# Substitutions in a minibinder against a Prevotellaceae ABC system protein

The target is the middle component of a three component ABC system from Prevotellaceae, or possibly one domain of it.

Target sequence: MKISGYYIYNNVAITAFAIMSMLSVSPRIPLSKVALLMPILLDDNITQKMTYQNYNSFDSVVTQNQVYLSNFNDRYIDLLSQVVNGISILLDLNLVSLYGEFVIAENAASYESILSKCDSKRFVCIQTAASKLLKLVKDADIAYDYHKLNIEL

Starting binder sequence: MKKNKMKMDKETMKKALKYLKKLKKELDDNDYTEDEKDEAFEEIMKEVAEEEGSRGIAIMVFIFYAIYKALKK

All structures and effects described here are computed predictions, and none has been confirmed by experiment.

## Step 1: L20Y, I59V, M60E, L71H

In the starting binder, L20 grazes target I77, I59 rests on target V84 and I87, M60 covers target L80, S81 and V84, and L71 meets target A143, Y146 and L153. Substituting all four is predicted to weaken binding, so the start remains the parent sequence.

The variant has no reliable placement on the target. Burying a charge at position 60 is a plausible cause, though its effect is not isolated.

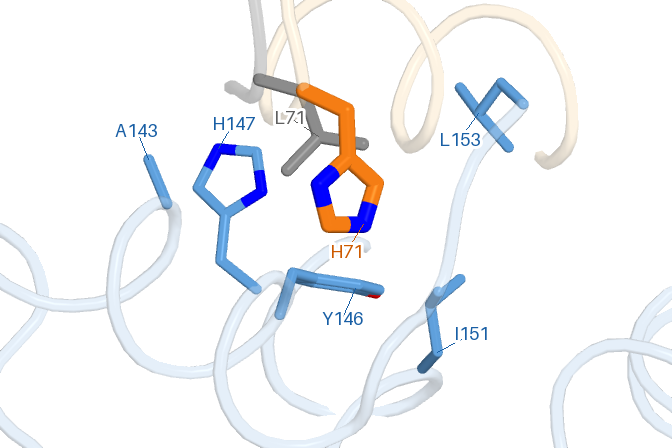
L71H, overlaid on the earlier pose near target A143, Y146 and L153, with the old side chain gray, the new one orange and target residues blue. Here and below, any dashes link polar atoms that lie close in one sampled model; the discussion ignores those that don't recur across predictions.

## Step 2: I63L

Binder I63, in helix 3, touches target L31 and V83. With leucine here, predicted binding is essentially unchanged, and the parent sequence stays.

L63 keeps those partners and adds target L80, suggesting that this hydrophobic patch accepts either branching pattern.

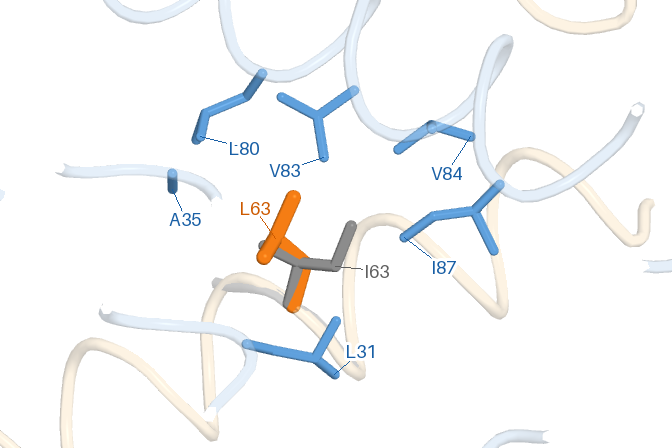
I63L beside target L31, L80 and V83.

## Step 3: M13H, I59N, M60Q, I63E

Binder M13, in helix 1, lies against target I77 and S81, while binder I59, M60 and I63 cover target L31 and the helix face from L80 to I87. These polar substitutions are predicted to weaken binding and are dropped.

No dependable pose emerges. Amides and a carboxylate probably gain too little on this mostly nonpolar surface to repay the loss of their surrounding water.

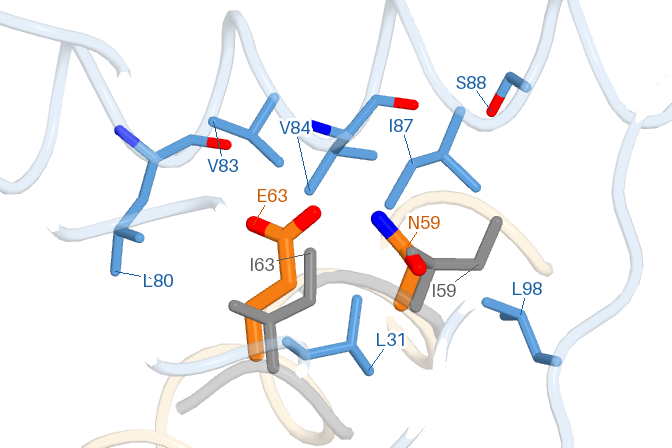
I59N and I63E, overlaid on the earlier pose near target L31, V83, V84 and I87.

## Step 4: L17M

In helix 1, binder L17 leans on target I77. Methionine makes no appreciable difference to predicted binding and is not retained.

M17 reaches the same residue, so either nonpolar side chain seems adequate.

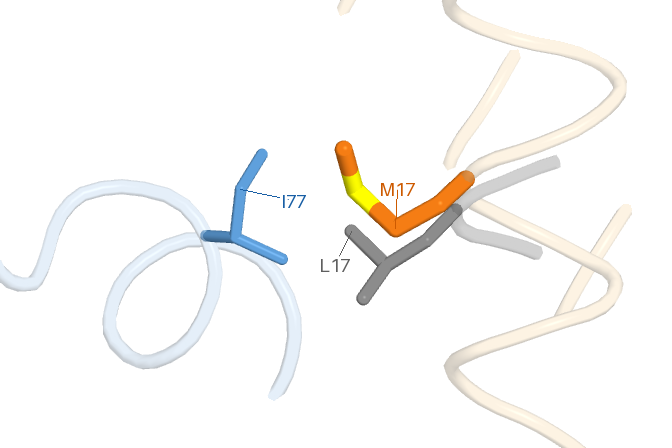
L17M next to target I77.

## Step 5: K24R, R55P, M60Q, Y68N

Binder K24 and Y68 touch target L153, with K24 also hydrogen bonding to its backbone. Binder R55 bonds to the backbone of target S88 and forms a salt bridge with D92, while binder M60 covers target L80, S81 and V84. The prediction is weaker binding, and the parent sequence stands.

The variant's position is uncertain. Proline cannot reproduce arginine's polar bonds, and glutamine may suit the nonpolar patch poorly, but neither is tested alone.

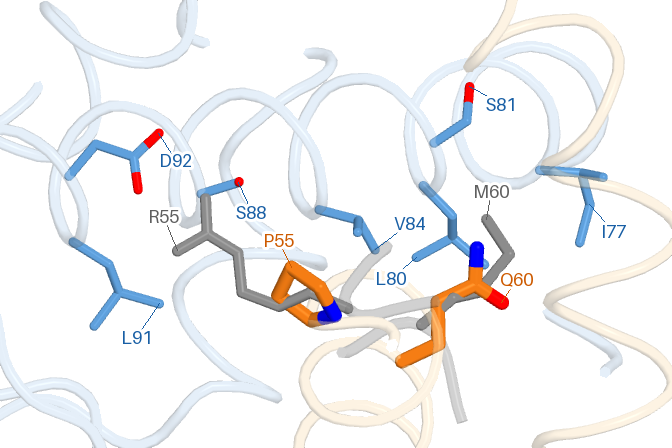
M60Q and R55P with target L80, V84, S88 and D92.

## Step 6: M8W

Binder M8, in the loop before helix 1, lies on target S81 and V84 and makes a backbone hydrogen bond to N85. Tryptophan is predicted to strengthen binding, and this variant becomes the parent sequence.

W8 keeps that packing and hydrogen bonds to target N85. Its broad ring may cover the helix surface more fully. Elsewhere, binder F62 gains target L98 and binder A66 gains target L31, while binder I67 loses target L80.

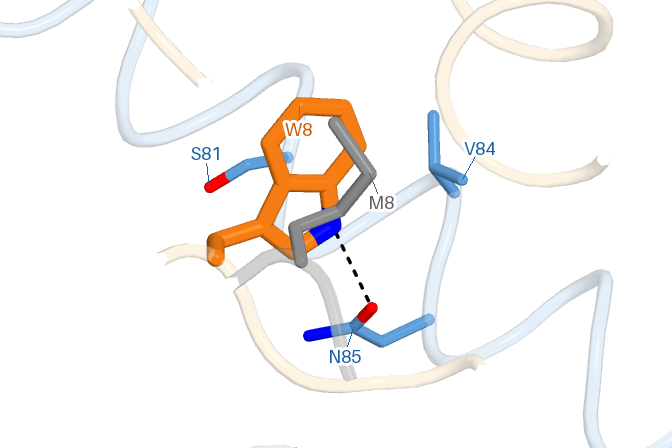
M8W against target S81, V84 and N85.

## Step 7: W8M, F64L, A66M, K73Q

Binder W8 engages target S81, V84 and N85, F64 touches target L153, A66 sits against target L31 and E101, and the terminal K73 has no lasting partner. Together the substitutions are predicted to weaken binding greatly, and they are discarded.

The complex cannot be modelled with confidence. Undoing step 6 presumably costs something, and methionine may be too bulky for position 66.

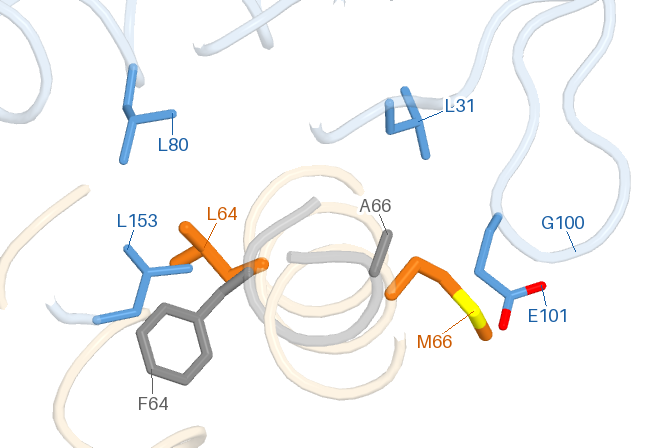
A66M and F64L with target L31, E101 and L153.

## Step 8: F62L

The ring of binder F62, in helix 3, contacts target L31, L98 and G100. Leucine is predicted to strengthen binding by a large margin and joins the parent sequence.

L62 keeps target L31 and L98 but leaves G100, and binder I59 gains packing against target I87 and L98. The smaller side chain may let helix 3 settle more comfortably.

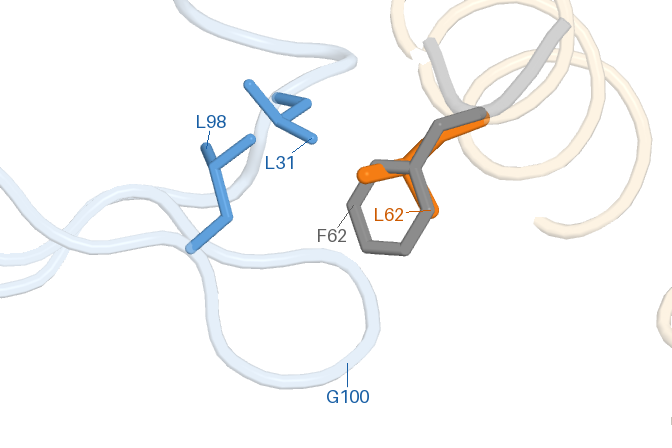
F62L among target L31, L98 and G100.

## Step 9: L20F

Binder L20, in helix 1, only brushes target I77. Modelled binding weakens with phenylalanine, so the parent sequence keeps leucine.

F20 reaches target L153, but binder K24 and Y68 lose their packing there, and binder L17 loses target I77. Binder F64 picks up target I77 and L80. In this background, the added ring appears to displace its neighbours.

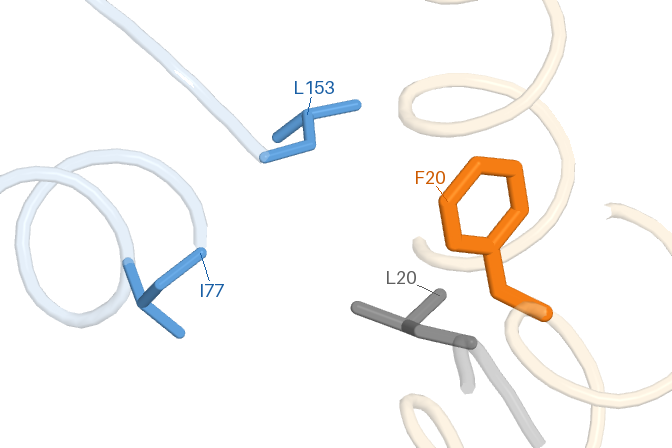
L20F with target I77 and L153.

## Step 10: I63L

Binder I63 still touches target L31 and V83, now with L62 beside it. Predicted binding again holds level with leucine, and the substitution is left out.

L63 adds target L80 as binder L71 loses target A143, apparently an even exchange.

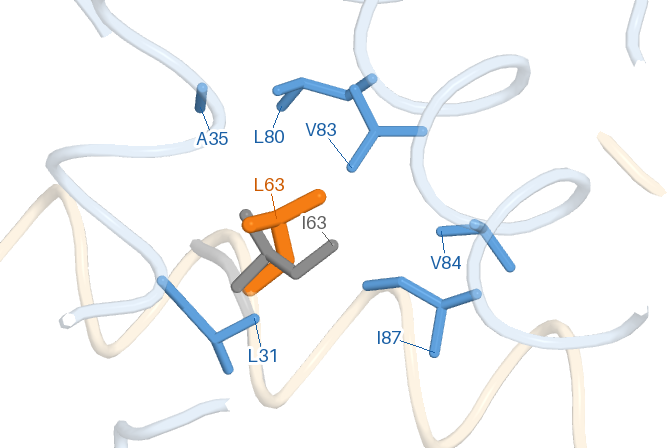
I63L near target L31, L80 and V83.

## Step 11: K7F, W8M, M13E, G56L

Binder K7 has no stable contact, W8 engages target S81, V84 and N85, M13 rests on target I77, and G56 skims target V84. This combination is predicted to strengthen binding and becomes the parent sequence.

F7 now lies on target V12 and N85, M8 restores the backbone bond to target N85, and L56 meets target V84. E13 keeps target I77 and hydrogen bonds to S81, although it approaches the target's negative D78. The added nonpolar coverage may outweigh that repulsion, but no single substitution can be credited.

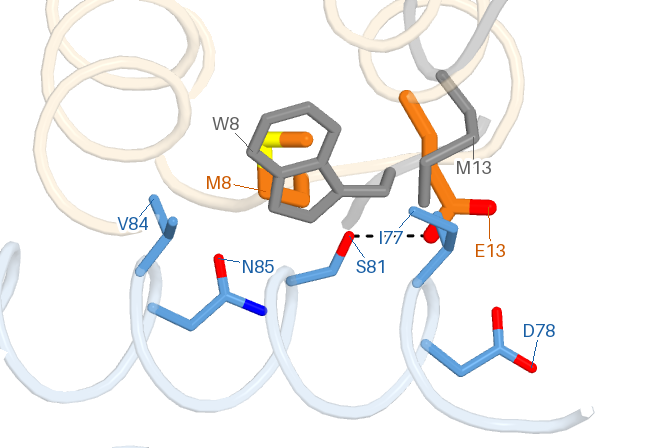
W8M and M13E along target I77, D78, S81, V84 and N85.

## Step 12: L20F, I63L, F64L, K73Q

Binder L20 grazes target I77, I63 contacts target L31, V83 and V84, F64 touches target L153, and K73 lacks a steady partner. Stronger binding is predicted, and all four substitutions are carried forward.

F20 and L64 share target L153, L63 trades target V84 for L80, and Q73 lightly meets target D139, I142 and A143. Since L20F alone is unfavourable in step 9, the smaller residue at 64 may make room for the ring, although other positions have also changed.

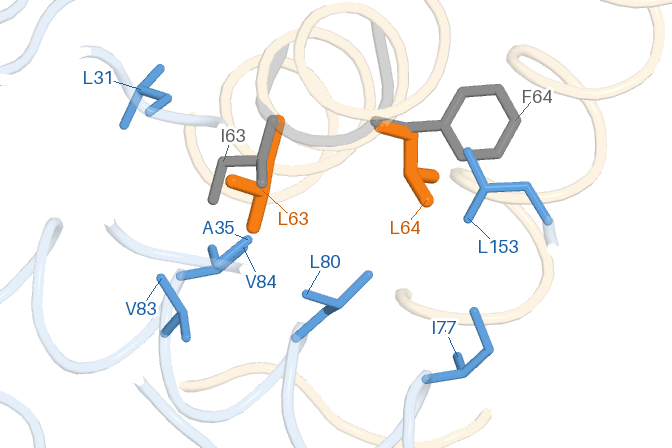
I63L and F64L with target L31, L80, V83 and L153.

## Step 13: E13K

Binder E13 touches target I77, bonds to S81 and sits near the like charge of D78. Reversing its charge leaves predicted binding about where it was, so E13 stays.

K13 forms a salt bridge with target D78, but binder K10 loses its own. One lysine seems simply to replace the other.

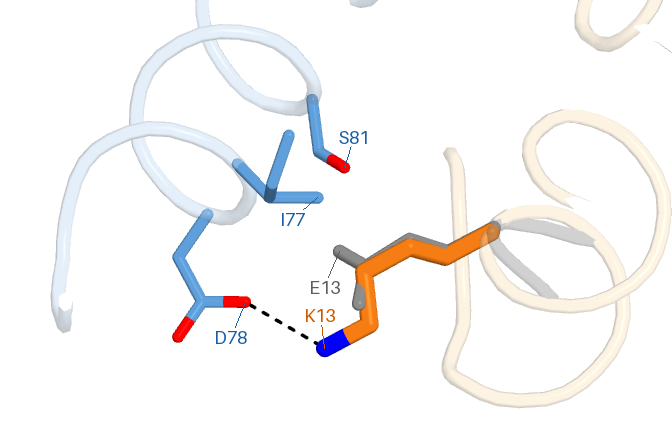
E13K beside target I77, D78 and S81.

## Step 14: F7I, M8Y, E13F, L56T

Binder F7 nestles among target Y9, V12, N85 and I89, and M8 engages target S81, V84 and N85. Binder E13 contacts target I77 and S81, while L56 now only skims target V84, N85 and S88. The set is predicted to weaken binding sharply and is rejected.

Binder I7 touches only target I8, binder Y8 retains only target S81, and the salt bridge from binder K10 disappears. F13 stays on target I77, and T56 hardly reaches target V84. Losing the loop's hold on target N85 probably contributes.

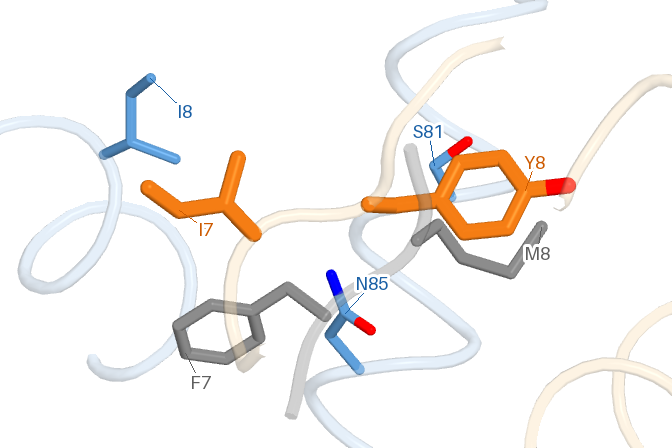
F7I and M8Y near target I8, S81 and N85, with the old binder overlaid on the new pose.

## Step 15: A70V

Late in helix 3, binder A70 contacts target I142 and Y146. Valine has little effect on predicted binding and is not adopted.

V70 also reaches target A143, so there appears to be spare room but little reward for filling it.

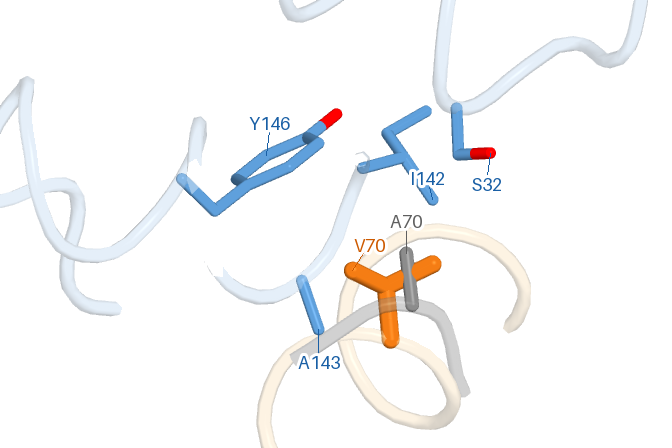
A70V against target I142, A143 and Y146.

## Step 16: K10Y, K24Y, Y65R, Q73I

Binder K10 pairs with target D78, and Y65 rests on target E101. Binder K24 is marginally in contact with target L153, as is Q73 with target D139, I142 and A143. Much weaker binding is predicted, leaving the parent sequence in place.

R65 forms a salt bridge with target E101, but Y10, Y24 and I73 find no steady partners, and binder A70 loses target I142. Removing the pairing with target D78 may matter, especially with binder E13 still nearby.

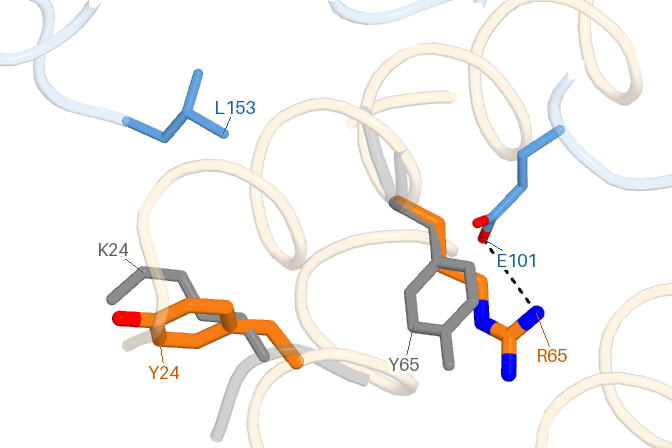
Y65R and K24Y with target E101 and L153.

## Step 17: E13M, I59F, K69Y, Q73V

Binder E13 contacts target I77 and S81, I59 fits against target V84, I87 and L98, K69 forms a salt bridge with target E101, and Q73 grazes the target near I142. These substitutions are predicted to weaken binding severely, and none is kept.

M13 retains target I77, F59 exchanges target I87 for L91, and Y69 and V73 make no stable contact. The salt bridges from binder K10 and K69 vanish, as do the hydrogen bonds from binder R55 to target S88. These polar losses, perhaps partly caused by the bulk of F59, are a likely explanation.

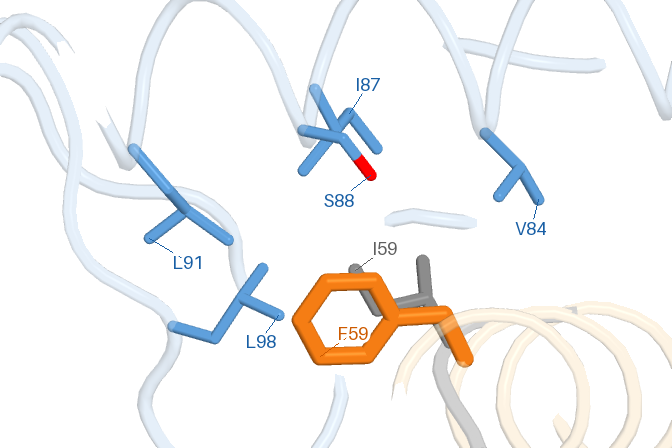
I59F among target V84, I87, L91 and L98.

## Step 18: E13Q, L63I, L64M, Y65F

Binder E13 sits by target I77, D78 and S81, and L63 by target L31, L80 and V83. Binder L64 touches target L153, and Y65 touches target E101. Predicted binding scarcely moves, and the parent sequence is retained.

Q13 hydrogen bonds to target D78 and S81, and I63 swaps target L80 for V84. M64 and F65 make only glancing contacts, and binder A70 loses its packing. Polar gains may offset the looser fit.

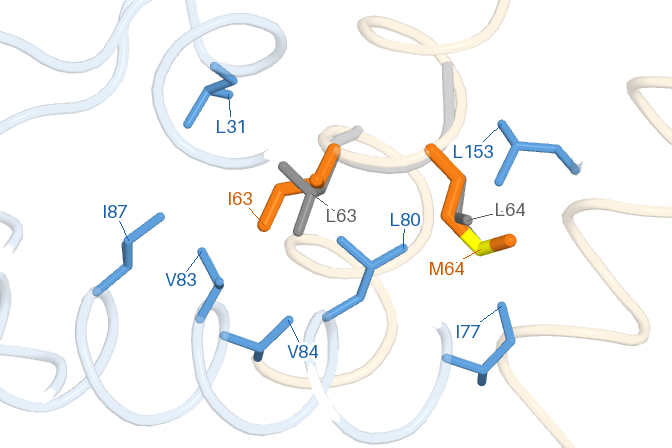
L63I and L64M with target L31, L80, V83, V84 and L153.

## The best design

The parent sequence from step 12 is the best overall, carrying K7F, M13E, L20F, G56L, F62L, I63L, F64L and K73Q. Its interface is confidently modelled, and its predicted binding is far stronger than that of the start.

Final sequence: MKKNKMFMDKETEKKALKYFKKLKKELDDNDYTEDEKDEAFEEIMKEVAEEEGSRLIAIMVLLLYAIYKALKQ

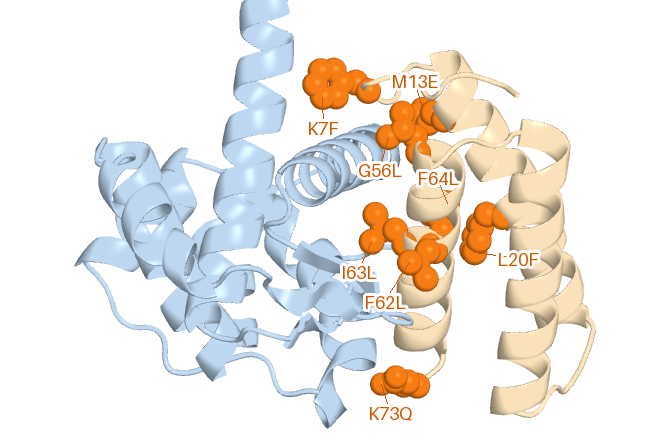
The final complex, with the target pale blue, the binder pale orange and side chains that differ from the start as orange spheres.

## What this target wants from a binder

The predictions favor a helix of medium-sized nonpolar side chains. Binder I59, M60, L62 and L63 cover target L31, L80, V83, V84, I87 and L98, while binder I67 and L71 extend the interface to target Y146 and L153. Leucine over phenylalanine at 62 is the clearest single preference. Position 63 accepts leucine or isoleucine, 17 leucine or methionine, and 70 alanine or valine.

In the binder's loop, the favored design has phenylalanine at 7 and a residue at 8 that hydrogen bonds to target N85, as both methionine and tryptophan can. Phenylalanine at 20 appears in an improved design only alongside other changes, including leucine at 64.

Around this core, the predictions favor keeping binder K10, R55 and K69 opposite target D78, D92 and E101, respectively. They disfavor polar residues at 59, 60 and 63, and possibly extra bulk at 59 or 66, although all this evidence comes from combined substitutions. An added contact often brings no predicted gain, so each is best weighed against what its neighbours lose.